# Editing a minibinder against an exoribonuclease phosphorolytic domain-containing protein

The target was an exoribonuclease phosphorolytic domain-containing protein from Strongyloidea.

Target sequence: MLDMVVAAHIARTTSGEFVVDPRKSQITDGCSECTLALMPNQNQIVCCDIRGGHLTSTEIEELITFATEKSMKLYPVLRKALLATISMQEGSAC

Starting binder sequence: SLEDDGPVEGFSKEQVRAIREQLRNMPRALRAAQEKVTGSPDGLLDRPVRIRFLISSRAEVSVEITPLN

Computed backbone of the complex, before any changes:
């Protein structure tokens, strides 16, 4: 069983919209960015970094909450993709 | 919705609860860290400041705070 870290990358626009996995063009002046890492097998938030923009305490809390929820929703997607990659490498067996 | 506790694929209800419980303690830690940095009831900051606080023994949150007032 693999020990995974799942990271969600979120932008919060000046209008308060959340963009998951933003492209550079979606990150404009005044936006905030959040990166949150989760270890889903240990039910553990590992780290979180928030930068840019102008956020109140409440807005920071909302952003962290949103990023946490998205990291959980990303887990099955990333796990499936990782397992597919491992299957391609099975000839090398570790 | 803000507190939609619907099922999360790949997690048991207990796991989701454990993760969300870490978020419940975060606002207190965040506020305490912000108060140390602002140092003032009027909250005036001239430049971005980075705060750091723990939400568990191994998880650090790092936030850049930009003055808005």
């Amino acid at each position: 069983m693999l020990d995974m870290v799942v990271a969600a990358h979120i932008a919060r626009t000046t209008s308060g919209e959340f963009v998951v996995d933003p492209r550079k063009s979606q990150i404009t002046d005044g936006c905030s960015e959040c990166t949150l890492a989760l270890m889903p097998n240990q039910n553990q938030i590992v780290c979180c970094d928030i930068r840019g923009g102008h956020l109140t305490s409440t807005e920071i809390e909302e952003l962290i909450t949103f990023a946490t929820e998205k990291s959980m929703k990303l887990y099955p997607v990333l796990r499936k993709a990782l397992l597919a990659t491992i299957s391609m490498q099975e000839g090398s067996a570790c | 919705s803000l507190e939609d506790d619907g099922p999360v694929e790949g997690f048991s209800k207990e796991q989701v609860r454990a993760i969300r419980e870490q978020l419940r303690n975060m606002p207190r830690a965040l506020r305490a860290a912000q108060e140390k940095v602002t140092g003032s009831p009027d909250g005036l900051l001239d430049r971005p400041v980075r705060i750091r606080f723990l939400i568990s023994s191994r998880a650090e949150v790092s936030v850049e705070i930009t003055p808005l007032n």

All structures and binding changes described here were computed predictions, not measurements.

## Round 1: Q to H at position 22

Consider Q to H at position 22, which was predicted to hurt binding severely. In the binder's helix, Q22 had hydrogen-bonded to target Q44 and the backbone of N43 and I45. The variant could not be placed confidently, perhaps because a rigid ring could not reproduce the amide's geometry. The starting sequence remained the working design.

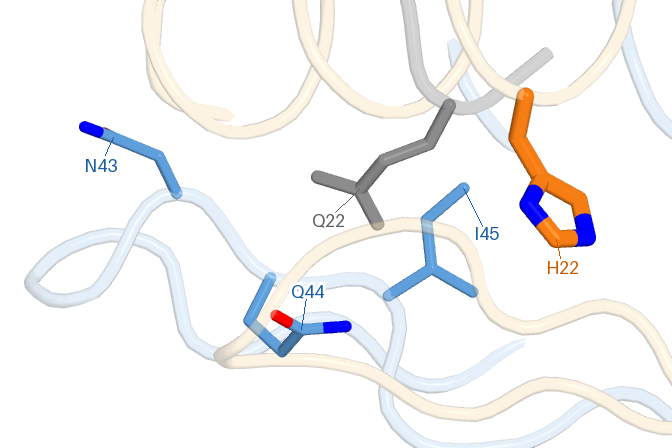
Q to H at position 22, overlaid on the earlier pose, with the old side chain gray, the new one orange and target N43, Q44 and I45 blue. In every panel, a dashed line is a polar contact in that particular model; a bond that most other predictions lack is treated as absent in the text.

## Round 2: I to S at position 19

After I to S at position 19, modelled binding fell sharply. The binder's helical I19 had nestled against target L38, N43 and M72. Small, polar serine probably left this largely greasy patch unfilled, and no reliable pose emerged.

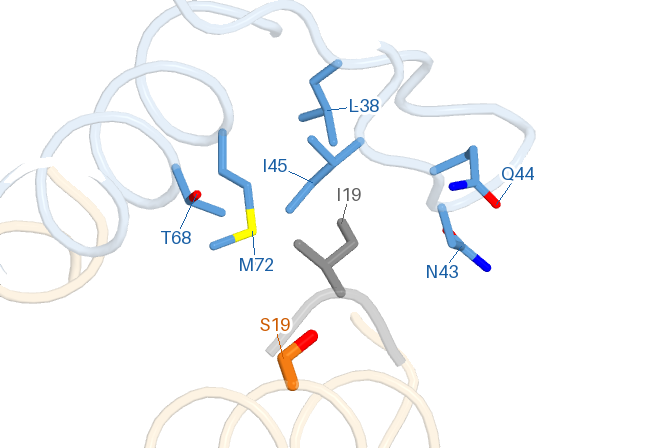
I to S at position 19, overlaid on the earlier pose near target L38, N43 and M72.

## Round 3: R to Q at position 20

Once R to Q at position 20 was in the helix, expected affinity was lower. Neutral glutamine could not keep arginine's salt bridge to target E69 and found no steady partner. Binder V16 and Q22 also lost contacts, which may have contributed.

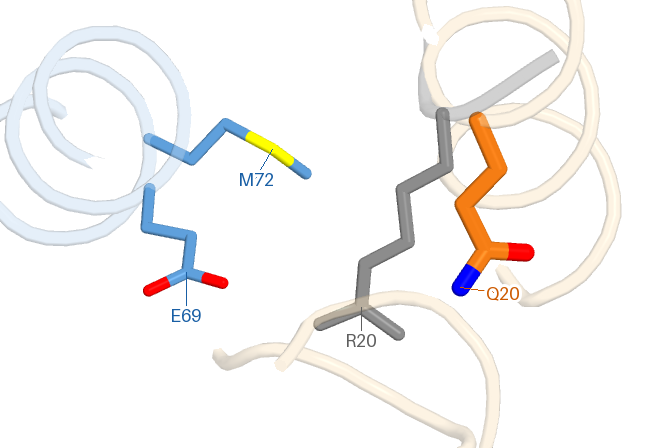
R to Q at position 20, beside target E69 and M72.

## Round 4: E to Y at position 60

With E to Y at position 60, predicted affinity seemed about the same as the working design's. This position in the binder's second strand lost its backbone hydrogen bond to target C48. The pose shifted, breaking binder R20's salt bridge but bringing binder L2 against target E69 and M72, possibly in compensation. The edit was not kept.

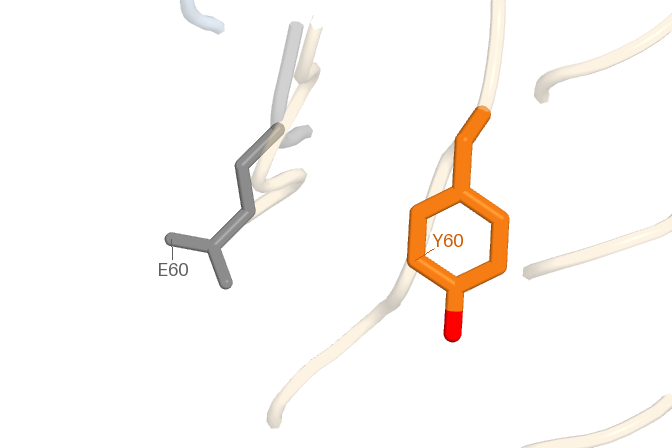
E to Y at position 60, with the old binder overlaid on the new pose.

## Round 5: E to V at position 9 and I to M at position 19

Together, E to V at position 9 and I to M at position 19 were predicted to reduce affinity greatly. Binder loop residue E9 had touched target P76, while binder I19 had lain against target L38, N43 and M72. No dependable pose remained. Flexible methionine may have fitted poorly, but neither edit was tested alone.

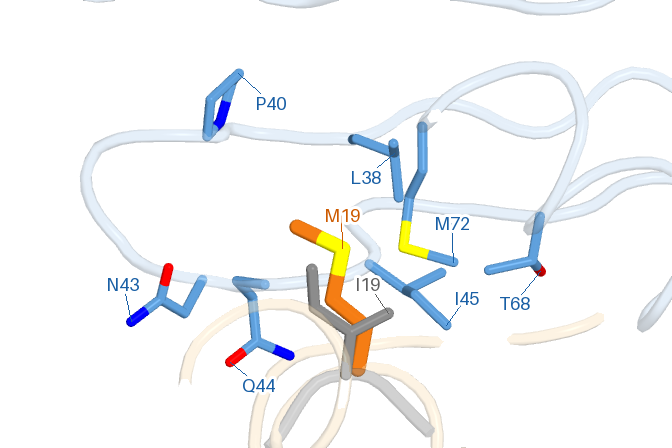
I to M at position 19, among target L38, N43 and M72.

## Round 6: L to M at position 30 and E to W at position 60

The variant with L to M at position 30 and E to W at position 60 was computed to be roughly affinity-preserving. In a shifted pose, binder M30 kept leucine's contact with target I60 but not S57, and binder W60 lacked the backbone bond to target C48. New packing by binder F11 and M26 may have offset the losses. Neither edit was kept.

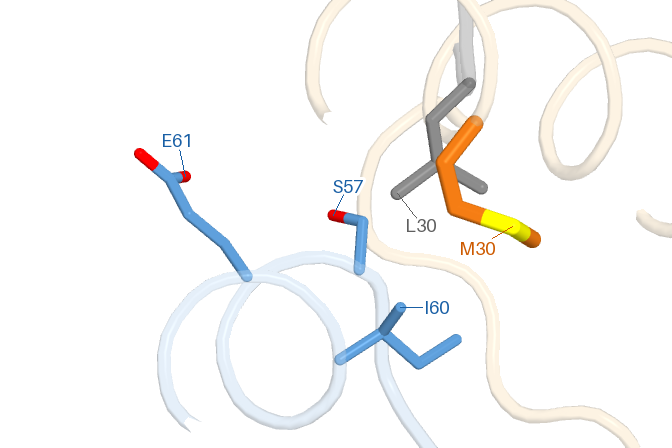
L to M at position 30, beside target S57, I60 and E61.

## Round 7: L to K at position 23

Take L to K at position 23, which was predicted to damage binding badly. The binder's helical L23 had rested on target I45, T65 and T68. Lysine gave no credible pose, plausibly because burying a charge against those uncharged residues was costly.

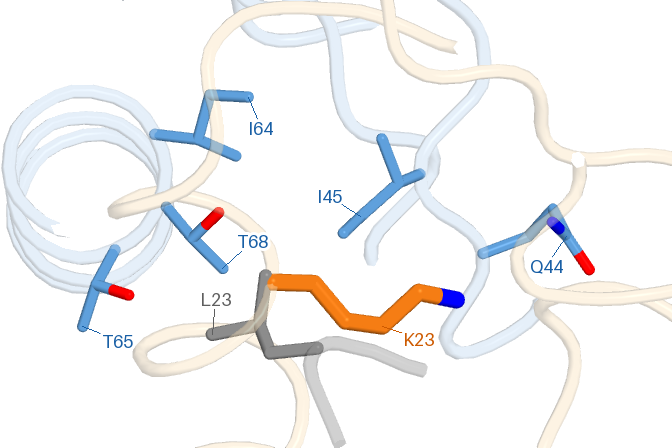
L to K at position 23, overlaid on the earlier pose near target I45, T65 and T68.

## Round 8: R to L at position 20

Modelled binding dropped steeply after R to L at position 20. Leucine could not replace the salt bridge to target E69, and the binder's placement became uncertain. Round 4 had lost that bridge harmlessly, so a greasy side chain near the acid may have been a further burden.

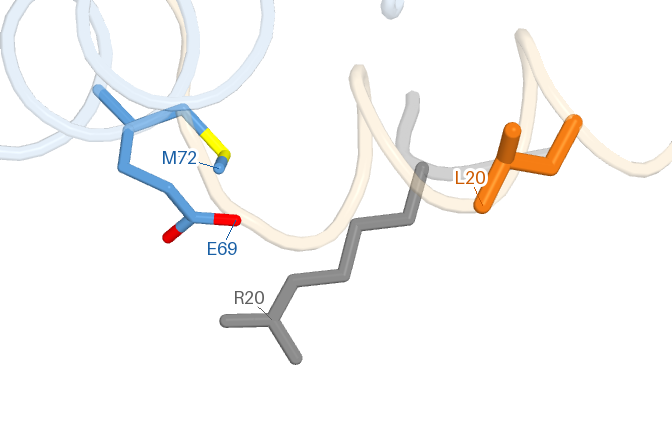
R to L at position 20, overlaid on the earlier pose near target E69 and M72.

## Round 9: S to N at position 62

With S to N at position 62 in place, expected affinity was essentially unchanged. The binder's second strand kept its backbone bonds to target C48 and I50, which needed no side-chain atoms. Asparagine added a hydrogen bond to target D49, but binder R50 lost its salt bridge there, apparently an even trade. The edit was dropped.

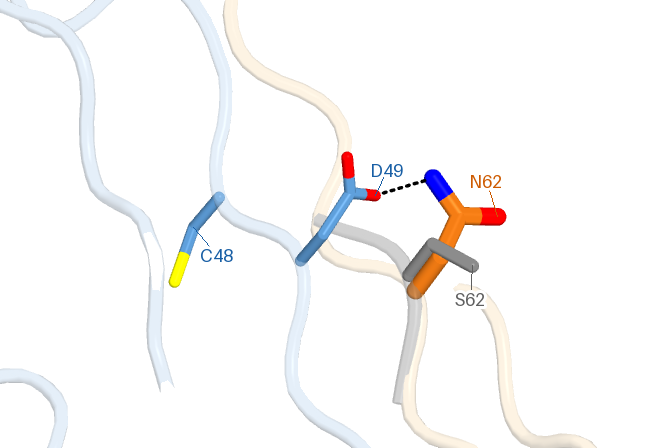
S to N at position 62, beside target C48 and D49.

## Round 10: E to L at position 9 and L to R at position 30

With E to L at position 9 and L to R at position 30, predicted affinity appeared far lower. Binder E9 had touched target P76, and binder L30 had covered target S57 and I60. No trustworthy pose remained. A charge against target I60 may have been responsible, although both variants replacing binder E9 fared badly.

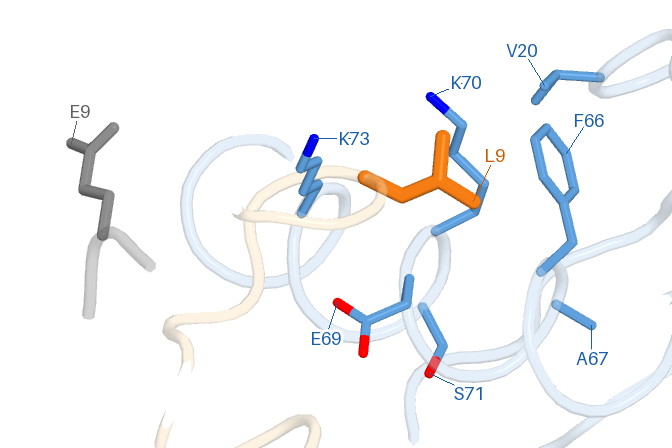
E to L at position 9, overlaid on the earlier pose near target E69, K70 and K73.

## Round 11: L to F at position 30

The edit L to F at position 30 was predicted to reduce affinity. Phenylalanine still reached target S57 and I60 from the helix, but binder T66 and P67 lost contacts with target H54. The bulky ring may have disturbed the fit nearby.

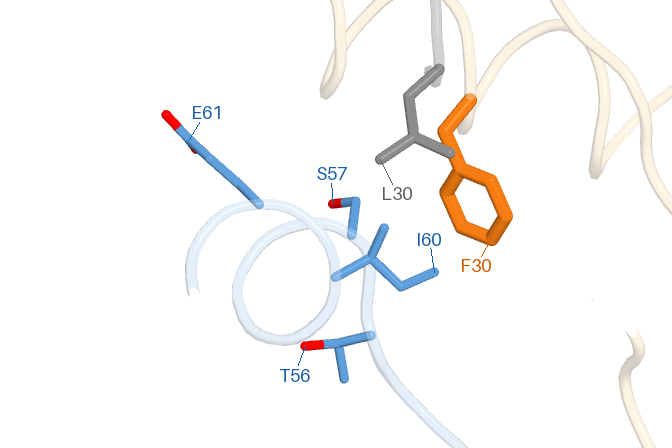
L to F at position 30, beside target S57, I60 and E61.

## Round 12: F to K at position 11

The variant with F to K at position 11 was computed to be strongly affinity-lowering. Binder F11 had reached from a loop to target P40, M72 and Y75. That nonpolar surface probably suited an aromatic ring far better than charged lysine, which yielded no convincing pose.

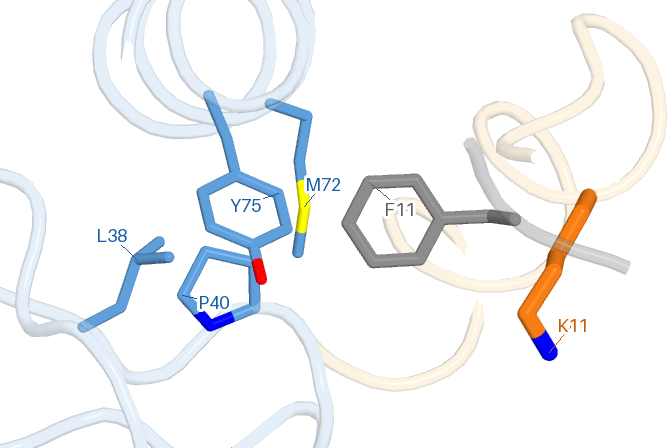
F to K at position 11, among target L38, P40, M72 and Y75.

## Round 13: F to V at position 11 and S to V at position 56

Consider F to V at position 11 with S to V at position 56, a pair predicted to hurt binding. In a shifted pose, binder V11 touched target M72 and P76 but no longer P40 or Y75. In the binder's first strand, V56 lacked serine's hydrogen bond to target Q44. Either loss could have mattered.

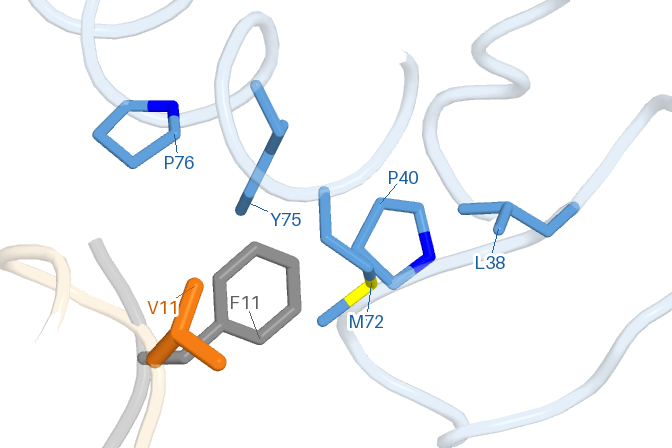
F to V at position 11, among target P40, M72, Y75 and P76.

## Round 14: Q to N at position 22

After Q to N at position 22, modelled binding moved far downward, and no reliable pose was found. Asparagine retained the amide but was one carbon shorter, suggesting that the bonds to target N43, Q44 and I45 required glutamine's reach.

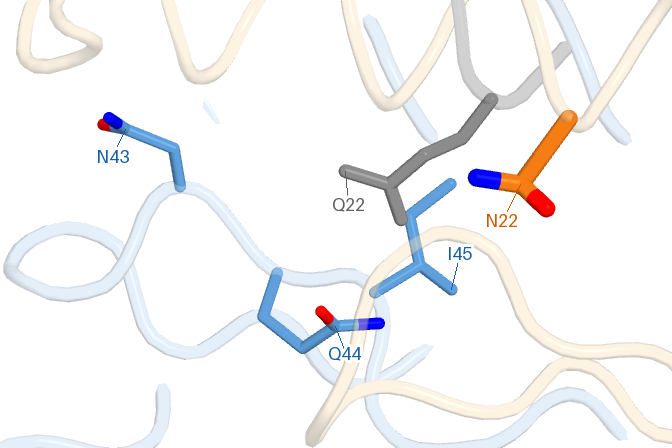
Q to N at position 22, overlaid on the earlier pose near target N43, Q44 and I45.

## Round 15: Q to V at position 34

Once Q to V at position 34 was in the helix, expected affinity was higher. Glutamine had hydrogen-bonded to target S57, which valine only grazed. The pose shifted, and binder L2 gained packing against target T68 and E69 and a backbone hydrogen bond to the latter. Binder R20 lost its salt bridge, and binder Q22 its bond to target Q44. The benefit probably came from the rearrangement more than from valine's own contact. This variant became the working design.

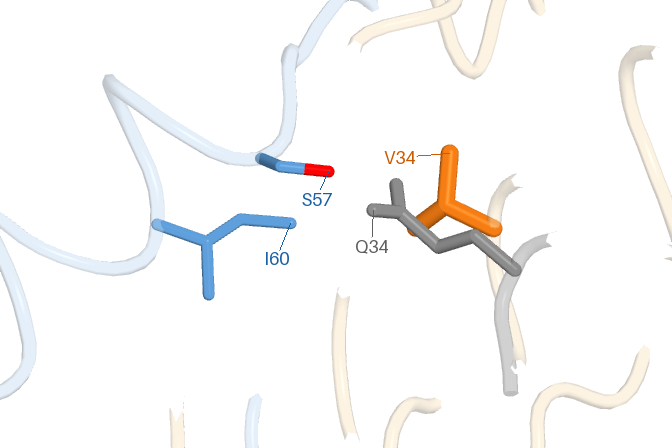
Q to V at position 34, near target S57 and I60.

## Round 16: E to L at position 35 and E to D at position 60

With E to L at position 35 and E to D at position 60, predicted affinity appeared higher than the new working design's. Neither binder position touched the target steadily before or after, so their contacts did not explain the gain. Elsewhere, binder L23 gained packing against target I64 and T65, while binder L2 and F11 lost contacts. Both edits were carried forward.

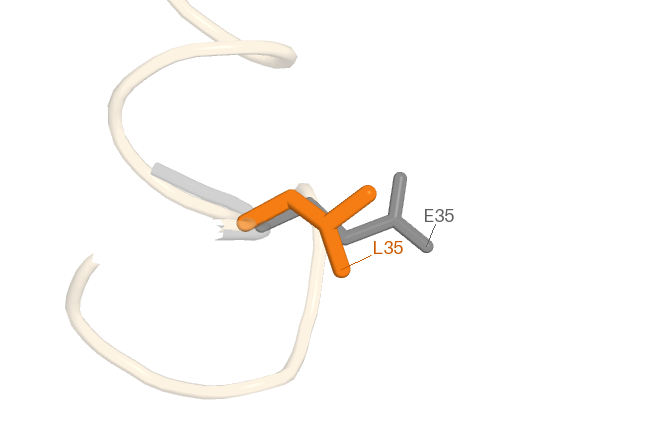
E to L at position 35, with no target residue close enough to draw.

## Round 17: P to N at position 27

The edit P to N at position 27 was predicted to enhance affinity. Both side chains lay against target E61. Binder L2 regained contacts with target T68 and E69, and binder F11 with target L38, although binder L23 lost packing. Removing proline's backbone constraint may have let the helix settle differently. The edit joined the working design.

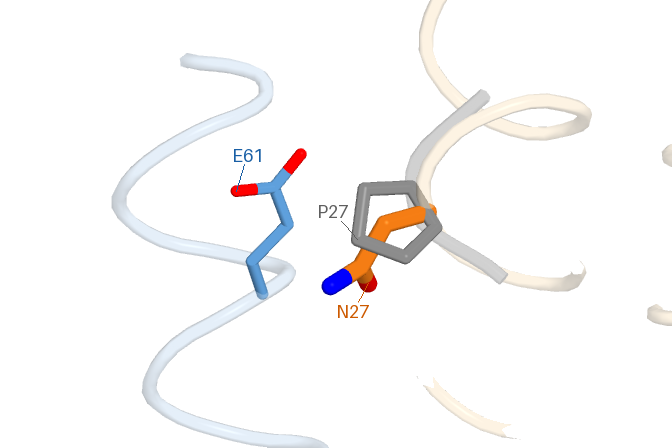
P to N at position 27, beside target E61.

## Round 18: V to G at position 8

The variant with V to G at position 8 was computed to be affinity-lowering. Glycine gave up valine's contact with target M72, and binder L2 lost contacts with target T65, T68 and E69. A more flexible loop may have loosened the binder's N-terminus. Valine stayed.

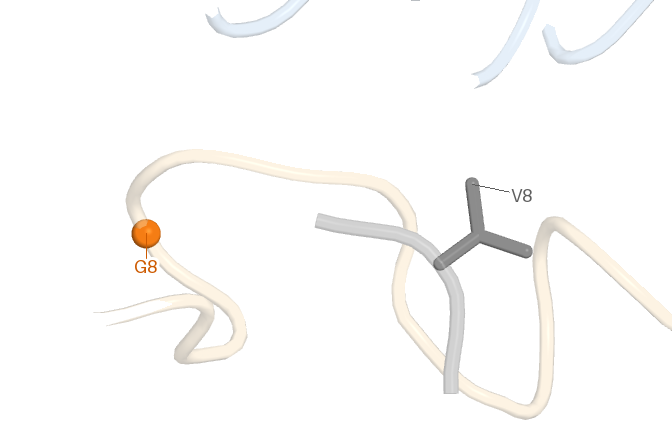
V to G at position 8, with the old binder overlaid on the new pose.

## Round 19: R to Y at position 50

Take R to Y at position 50, which left predicted binding about the same. In the binder's first strand, R50 had formed a salt bridge with target D49 while sitting near positive target R51. Tyrosine hydrogen-bonded to and lay against D49, perhaps shedding attraction and repulsion equally. The edit was not kept.

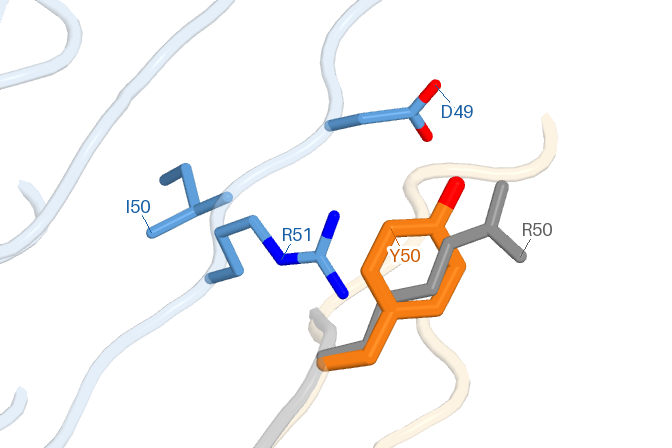
R to Y at position 50, beside target D49, I50 and R51.

## The final design and what the target favored

The best design combined Q to V at position 34, E to L at position 35, E to D at position 60 and P to N at position 27. It was predicted to bind far better than the start, with a confidently modelled interface.

Final sequence: SLEDDGPVEGFSKEQVRAIREQLRNMNRALRAAVLKVTGSPDGLLDRPVRIRFLISSRADVSVEITPLN

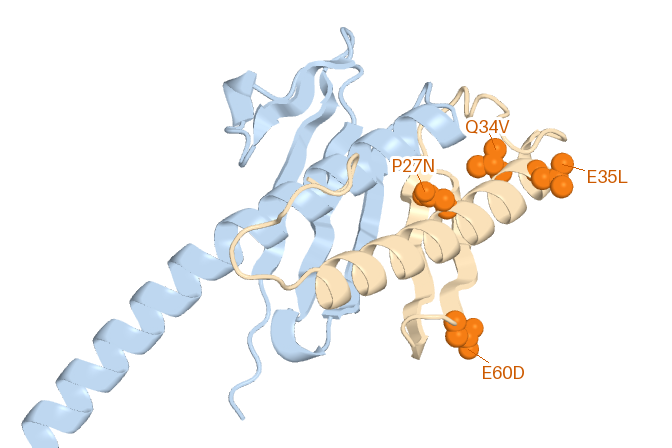
The final complex, with the target pale blue, the binder pale orange and the changed side chains as orange spheres.

The predictions favored nonpolar cover for target L38, I45, I60 and M72, supplied by binder L2, V8, aromatic F11, and aliphatic I19, L23 and L30. They also favored glutamine at binder position 22 and arginine at 20, although the latter's salt bridge proved dispensable.

The target's strand edge at C48 and I50 took a backbone partner, initially the binder's second strand and finally its first, through I51 and F53. In that final pose, binder R31 formed a salt bridge with target E61, and the binder loop from P41 to L45 engaged target H54 to T58. The retained edits had little direct contact and probably helped indirectly.

The predictions disfavored charges at binder positions 11 and 23, smaller side chains at 8, 19 and 22, and rings at 22 and 30.